Student: The target is a lysozyme inhibitor LprI N-terminal domain-containing protein from Alteromonadales: MTKSNYLLKLTAIVLLTTSQYSFADEACTLAAKATTDEAKRYIQCLDSQIDKAKQAQGSWIQKRKYELTKSQESTGNTQVLPLFMRSIKNNEKYLESACQWRYLIKLPNATTAAISYKLCEIELINQFTESLKHPF

The starting nanobody, numbered sequentially along its chain: QVQLQESGGGLVQPGGSLRLSCAASGSTSSIIFIGWYRQPPGKQREWVATISSDGSTYYADSVKGRFAISRDNAKNTVYLQMNDLKPEDTAVYYCNANSRSGESWGQGTQVTVSS

Here is the predicted structure of the unmutated complex.
Amino acid sequence: MTKSNYLLKLTAIVLLTTSQYSFADEACTLAAKATTDEAKRYIQCLDSQIDKAKQAQGSWIQKRKYELTKSQESTGNTQVLPLFMRSIKNNEKYLESACQWRYLIKLPNATTAAISYKLCEIELINQFTESLKHPF
Amino acid sequence: QVQLQESGGGLVQPGGSLRLSCAASGSTSSIIFIGWYRQPPGKQREWVATISSDGSTYYADSVKGRFAISRDNAKNTVYLQMNDLKPEDTAVYYCNANSRSGESWGQGTQVTVSS
Repeated sequence: MTKSNYLLKLTAIVLLTTSQYSFADEACTLAAKATTDEAKRYIQCLDSQIDKAKQAQGSWIQKRKYELTKSQESTGNTQVLPLFMRSIKNNEKYLESACQWRYLIKLPNATTAAISYKLCEIELINQFTESLKHPF
Repeated sequence: QVQLQESGGGLVQPGGSLRLSCAASGSTSSIIFIGWYRQPPGKQREWVATISSDGSTYYADSVKGRFAISRDNAKNTVYLQMNDLKPEDTAVYYCNANSRSGESWGQGTQVTVSS
């Protein structure tokens, strides 16, 4: 009875502590009344997330490019790979224009505007990456 | 990082013109937006104009038709042409950049519109 109760209590404490630490570095957070320094560090965190999102997208672009190159060698169809590469370029242009209004609507607060733009970047980079993951 | 230096402020009569310059240095290729802000005496800083990396320009309603923002990429410099200046345009004018490396501010340049 007593030993079983100790094991349950220890297991519960360990599980709660472990689960709280599992996501410490995944999310960027900003307090409601952030200082200038806290906002600066939040922006650095968002830029790190953008870099990671761009790396993940880059890996999927390279994977699809390789697969389409092999398909071109196999079938002789030289039109698909250029269309794929054009879609990559057009997505970059879309992202820039699509996020500009997110920046402007936050003015006159330049820091909040920058945050809004970078959150938009993360979202759109991840959306395009998800589309690349769909089988063809 | 990005460093910003404003210049071109001064004293001018109502109806006059000034051109402000914002010279950028450092990692200037990472700049997404450059904007002008102003702080009138005893008031909060307010937005004036912004130019994005794609060349799009945006203006506060109070300056539309009188002010023009432009960019010279060869010089890494953004300009604010201020025409038909009014006493309420009196302020310290600040340049701000948003880039991959974060947000940067210049030290400001005084514009005084007085008869």

Tutor: All structures and binding effects here are computed predictions, not measurements.

Student: How would you describe the impact of D54N with R100G in the first trial?

Tutor: Strongly negative, the predictions suggest. The binder's Asp54 hydrogen-bonds to target Gln100, but both replaced residues sit near like charges, target Glu96 and Lys54. Although removing repulsion sounds helpful, the variant has no reliable placement, so the starting design remains the parent.

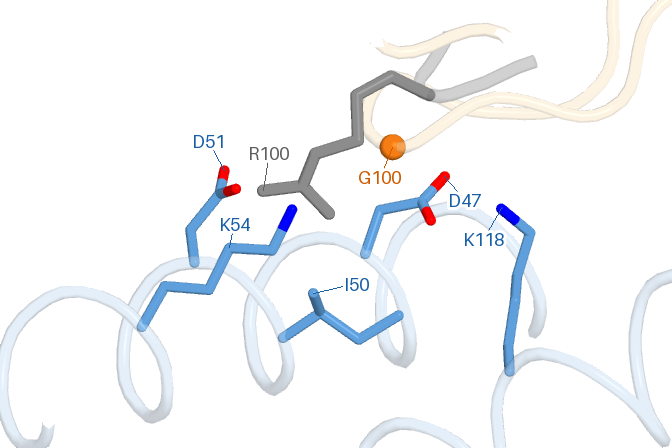
R100G near target Asp47, Asp51 and Lys54, with the old side chain gray, the new orange and target residues blue. Each close-up shows one of several predicted models, with close polar atoms joined by dashes; some don't hold up in repeat predictions, and the text doesn't count them.

Student: Should T50V with S99G and E103G be avoided?

Tutor: Yes, predicted binding drops sharply, leaving the pose uncertain. Glycine cannot reproduce the binder's Glu103 side-chain hydrogen bonding to target Thr111, and the added glycines may loosen CDR3. No single replacement can be blamed.

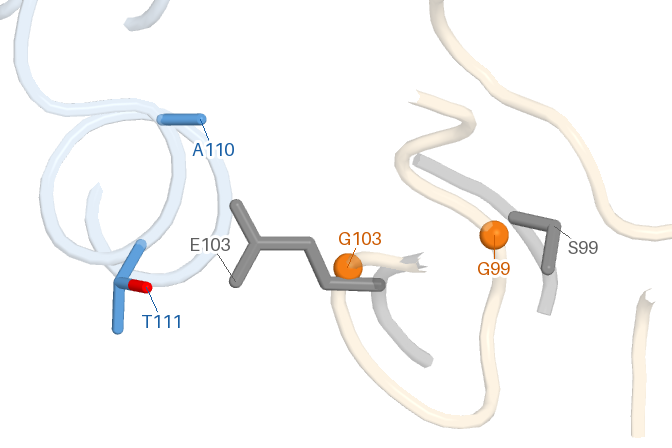
E103G and S99G with target Ala110 and Thr111.

Student: Is S53K with G102E likely to hurt the interaction?

Tutor: Yes, badly, with no convincing complex predicted. The binder's Ser53 hydrogen-bonds to target Glu96, while its Gly102 grazes target Ile43 and Asp47, where glutamate might be crowded or repelled.

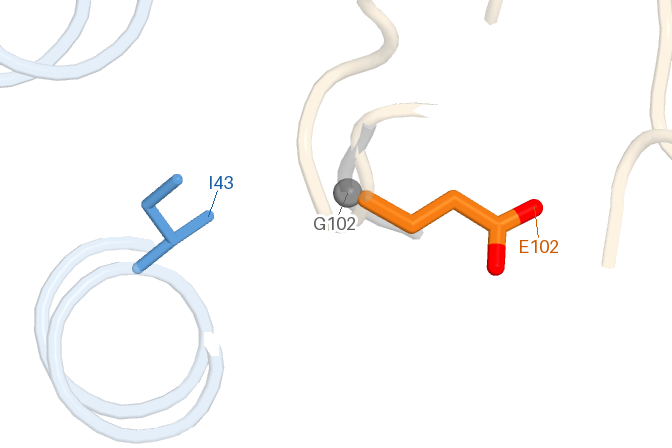
G102E overlaid on the parent's pose beside target Ile43.

Student: Does F33Y with S56G reduce binding?

Tutor: No, predicted binding increases, making this the parent. The binder's Tyr33 keeps the aromatic packing against target Tyr103 and Tyr117, though positions 33 and 56 both lose touch with target Gln100. The binder's Thr50 gains packing and a hydrogen bond with target Tyr103, which may explain the pair's benefit.

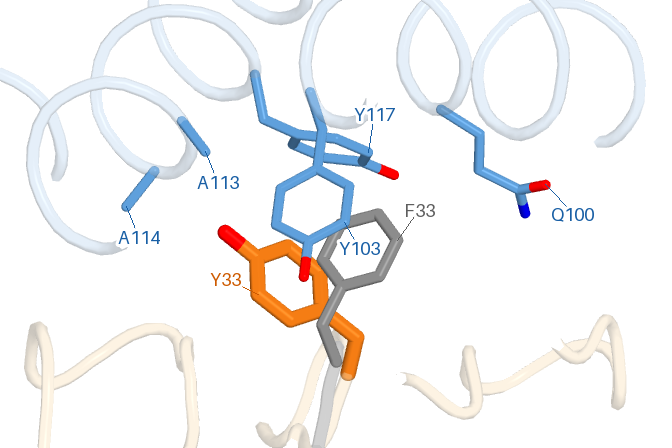
F33Y among target Gln100, Tyr103 and Tyr117.

Student: How does Y33L with R100K and E103L stack up against that parent?

Tutor: Far behind in the predictions, without a dependable pose. In the parent, binder Arg100 now forms salt bridges with target Asp47 and Glu121, which lysine may not reproduce. The binder also loses its Tyr33 ring and Glu103's hydrogen bond to target Thr111, so the cause is unresolved.

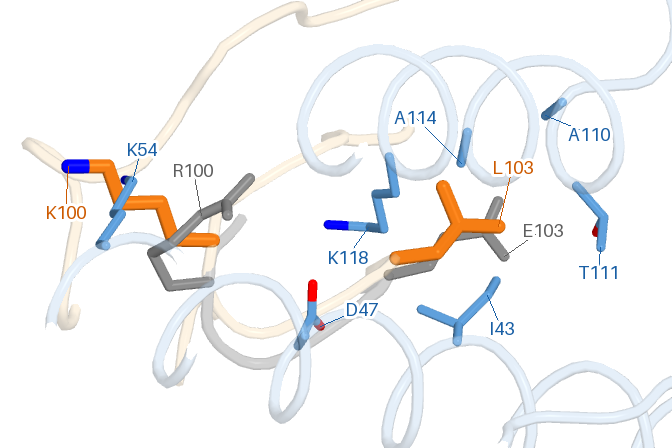
R100K and E103L with target Asp47, Lys54 and Thr111.

Student: With D54E and S99F, does the binder become less sticky?

Tutor: Yes, much less, as modelled. The binder's Ser99 backbone hydrogen-bonds to target Lys118, and a bulky ring might disturb that approach. Glutamate also keeps a negative charge near target Glu96. No clear pose emerges to check either idea.

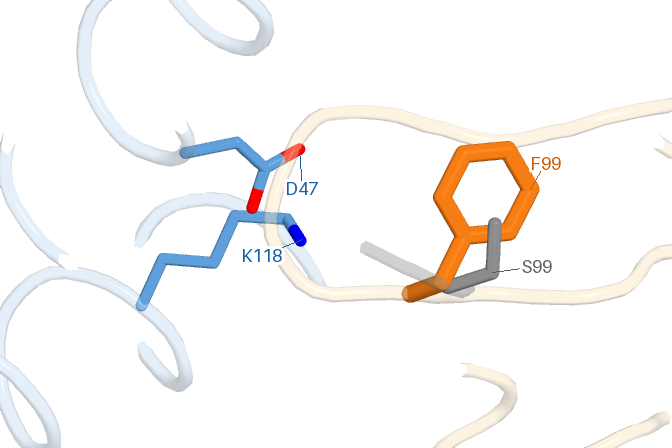
S99F overlaid on the parent's pose near target Asp47 and Lys118.

Student: What is the impact of N96W, S99K and R100N together?

Tutor: Very negative, with no settled complex predicted. Asparagine cannot make the binder's Arg100 salt bridges, Lys99 brings positive charge toward target Lys118, and tryptophan may crowd target Ala110. Any could contribute.

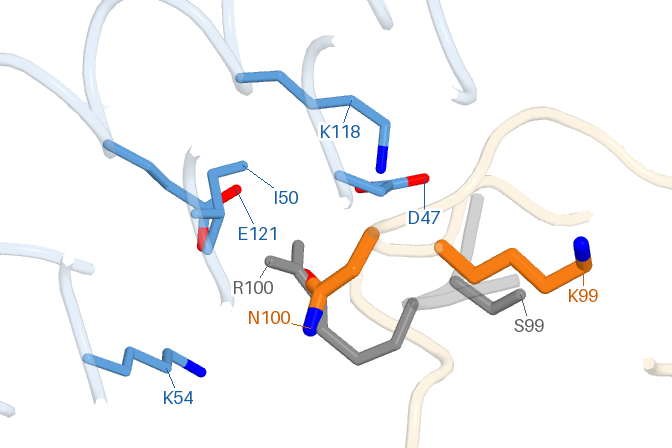
R100N and S99K overlaid on the parent's pose near target Asp47, Lys118 and Glu121.

Student: Should G102T be avoided?

Tutor: Yes, expected binding falls steeply and the placement becomes unreliable. The binder's Gly102 backbone hydrogen-bonds to target Asp47. That close approach probably needs glycine's small size or flexibility.

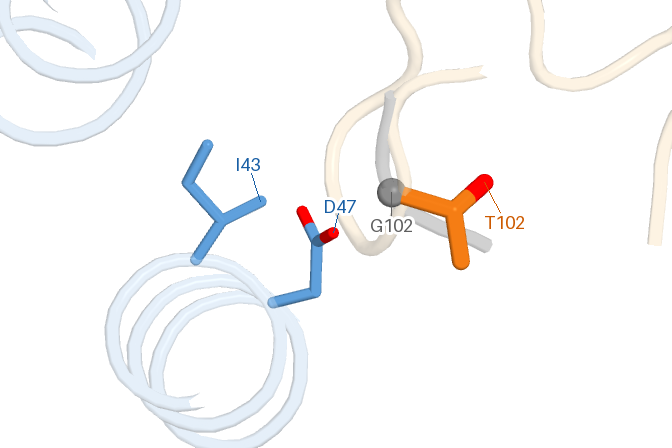
G102T overlaid on the parent's pose beside target Ile43 and Asp47.

Student: Is N98Q with S101V likely to hurt?

Tutor: Yes, severely, with no trustworthy pose predicted. The binder's Asn98 rests against target Ala114 and hydrogen-bonds to target Lys118, while its Ser101 only brushes target Asp47. Glutamine may be too long, or valine may distort the loop.

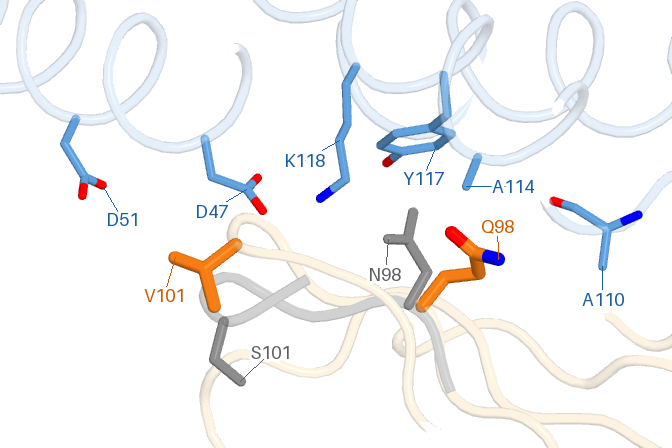
N98Q and S101V overlaid on the parent's pose near target Asp47, Ala114 and Lys118.

Student: Do D54S, S99L and G102E reduce binding?

Tutor: Yes, greatly in the predictions, leaving no clear arrangement. Serine removes a like charge near target Glu96, but the other replacements alter residues whose backbones bond to target Lys118 and Asp47. Losing the binder's Gly102 might be enough, given G102T.

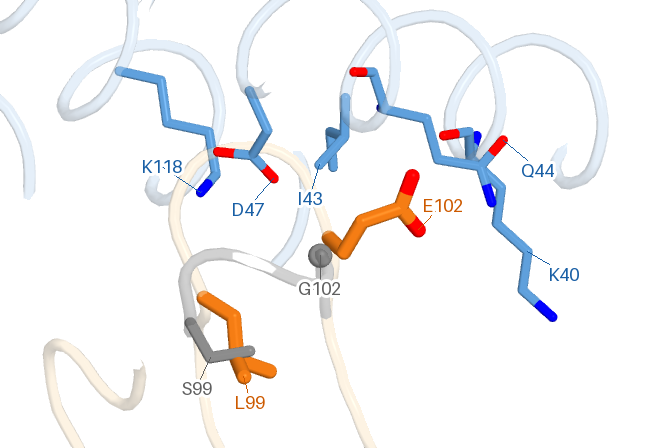
S99L and G102E overlaid on the parent's pose near target Ile43, Asp47 and Lys118.

Student: How does R100G alone compare with the parent?

Tutor: Far behind, with no reliable complex predicted. Glycine gives up the salt bridges to target Asp47 and Glu121 and packing against target Ile50. In this parent, those apparently outweigh repulsion from target Lys54 and Lys118.

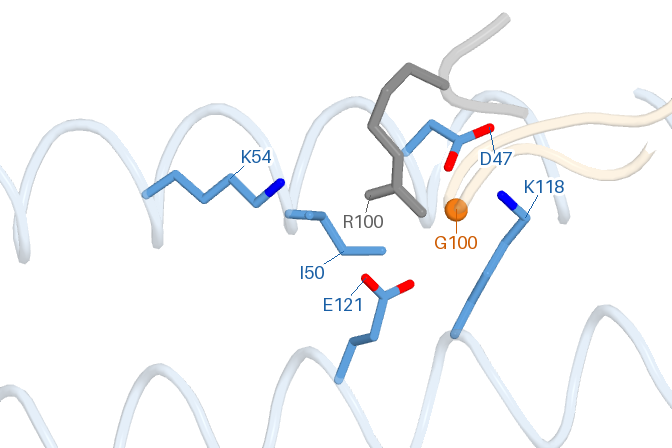
R100G overlaid on the parent's pose near target Asp47, Ile50 and Glu121.

Student: With D54N and E103L, is the binder less sticky?

Tutor: No, it is predicted to be stickier and becomes the parent. The binder's Asn54 removes a negative charge beside target Glu96, and its Leu103 trades a hydrogen bond for packing against target Thr111 and Ala114. Either could help. Both appear in earlier losing combinations, so a group's result can mislead about its members.

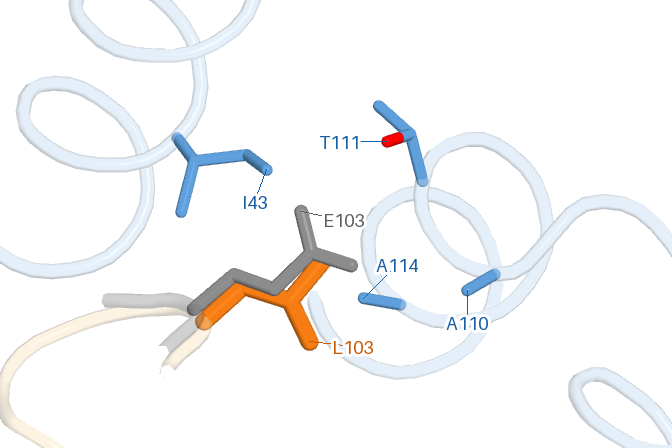
E103L among target Ala110, Thr111 and Ala114.

Student: How would you describe the impact of N98V?

Tutor: Negative, as modelled, so the parent stays. Valine still meets target Ala114 but loses the hydrogen bond to target Lys118. Elsewhere, binder Thr50 loses its hydrogen bond to target Tyr103, and binder Arg100 and Leu103 lose packing against target Ile50 and Ala114 respectively, suggesting a wider shift.

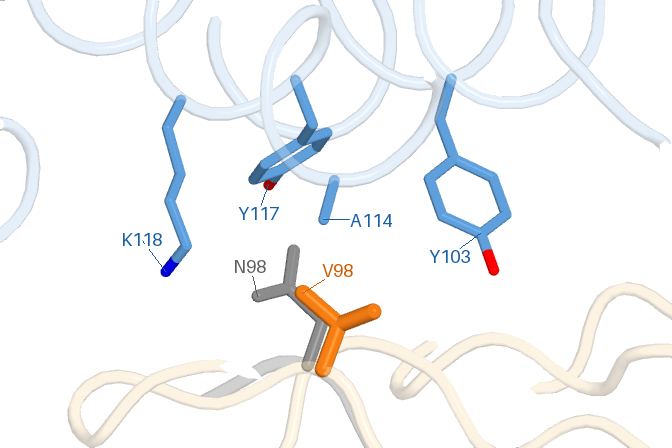
N98V with target Tyr103, Ala114 and Lys118.

Student: Should I32K with Y33L and S52A be avoided?

Tutor: No, predicted binding improves, and all three carry forward. The binder's Lys32 still lies against target Tyr117, and its Leu33 against target Tyr103 and Tyr117, so position 33 needs no ring. Its Ala52 packs against target Gln100, which serine only skims, and its Leu103 reaches target Ala110. These gains may offset binder Thr50's lost contacts with target Tyr103 and binder Arg100's with target Ile50.

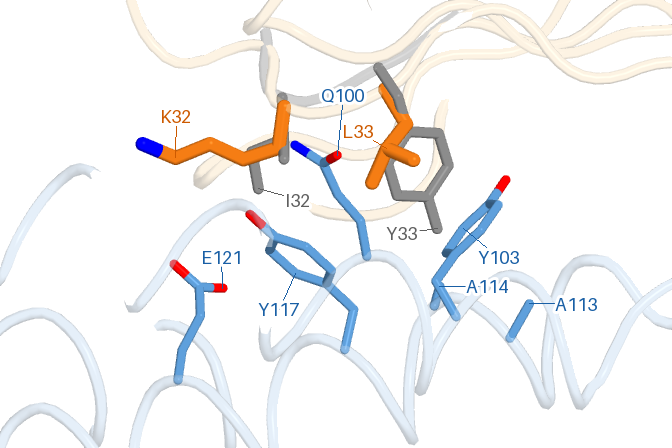
Y33L and I32K near target Tyr103 and Tyr117.

Student: Is N98V likely to hurt this parent?

Tutor: No, here it is predicted to help, and it is kept. Valine retains packing against target Tyr103 and Ala114, again losing the bond to target Lys118. This time, binder Tyr37 gains a hydrogen bond to target Tyr103, and binder Arg100 a salt bridge to target Asp51. The preceding replacements apparently change how valine fits.

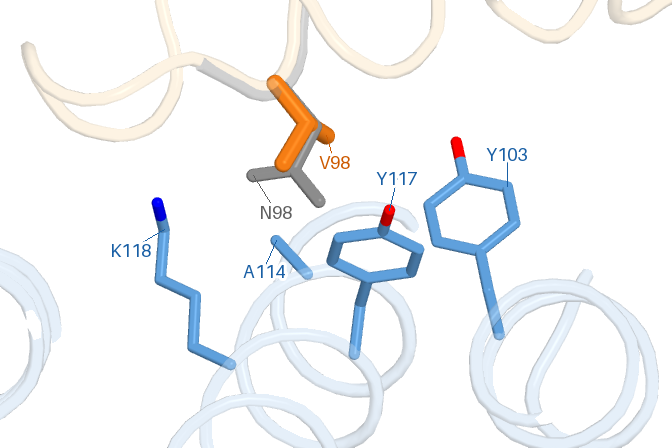
N98V among target Tyr103, Ala114 and Tyr117.

Student: Does T28V with R100G reduce binding?

Tutor: No, predicted binding roughly holds, and the parent stays. Binder position 28 makes no lasting contact either way. Gly100 gives up target Ile50 and Asp51 and removes a like charge near target Lys54, though binder Lys32 now approaches that lysine. The contacts don't fully explain this tolerance; perhaps the remodelled interface depends less on arginine.

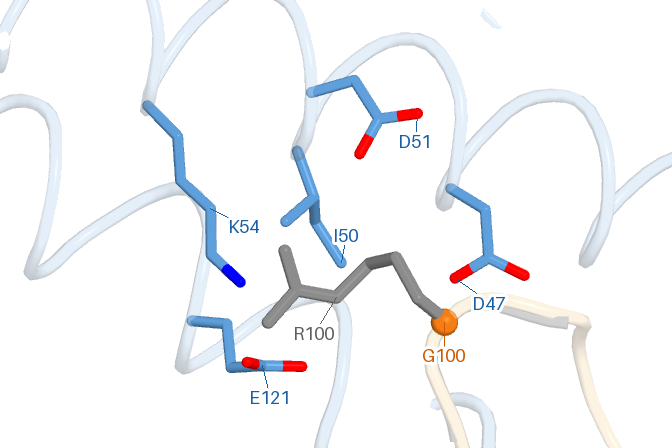
R100G near target Ile50, Asp51 and Lys54.

Student: How does G56N stack up against the parent?

Tutor: Roughly level in the predictions, so it isn't kept. Asparagine adds a hydrogen bond to target Gln100 where glycine has no lasting contact, but that may merely repay the cost of shedding water.

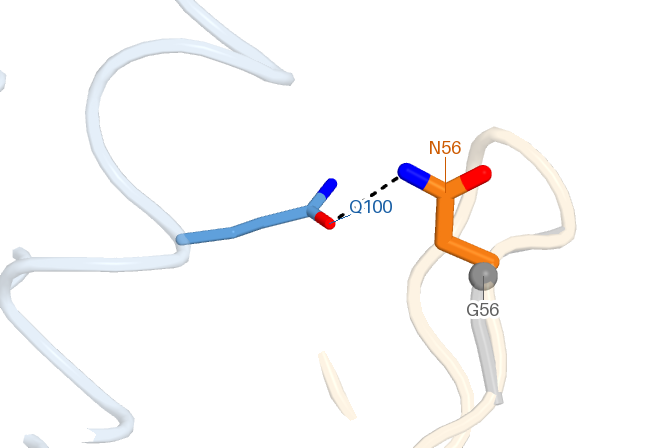
G56N beside target Gln100.

Student: Which design is best overall?

Tutor: The one carrying I32K, F33L, S52A, D54N, S56G, N98V and E103L, with a confidently modelled interface and far better predicted binding than the start: QVQLQESGGGLVQPGGSLRLSCAASGSTSSIKLIGWYRQPPGKQREWVATIASNGGTYYADSVKGRFAISRDNAKNTVYLQMNDLKPEDTAVYYCNAVSRSGLSWGQGTQVTVSS

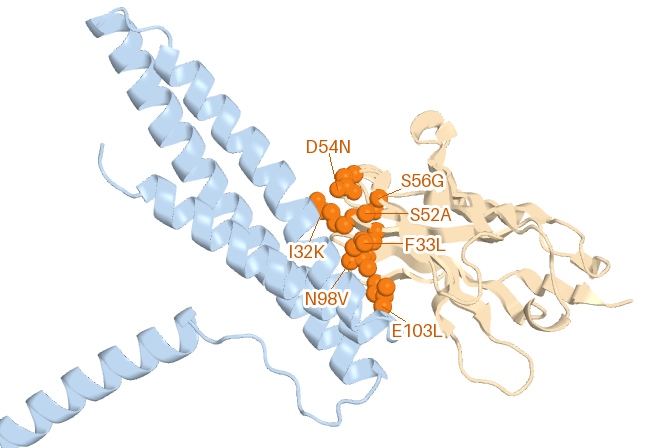
The final complex, target pale blue and binder pale orange, with side chains that differ from the start as orange spheres.

Student: What does this target want from a binder?

Tutor: The predictions favor nonpolar packing along its helices. Binder Leu33, Val98 and Leu103 together cover target Tyr103, Ala110, Thr111, Ala114 and Tyr117, with binder Lys32 also against that last ring. The binder's aromatic Tyr37, Trp47, Tyr58 and Trp105 extend the patch across target Leu104, Leu107, Pro108 and Ala110.

Near target Glu96 and Gln100, they favor compact, neutral binder residues such as Ala52 and Asn54. In CDR3, they favor keeping Ser99 and Gly102, whose backbones bond to target Lys118 and Asp47, although Ser99 is never replaced alone. Binder Arg100 suits the nearby target acids, but matters more in some backgrounds than others.

They argue against adding a side chain at binder position 102, changing several CDR3 residues together, or assuming that a replacement behaves alike in every parent.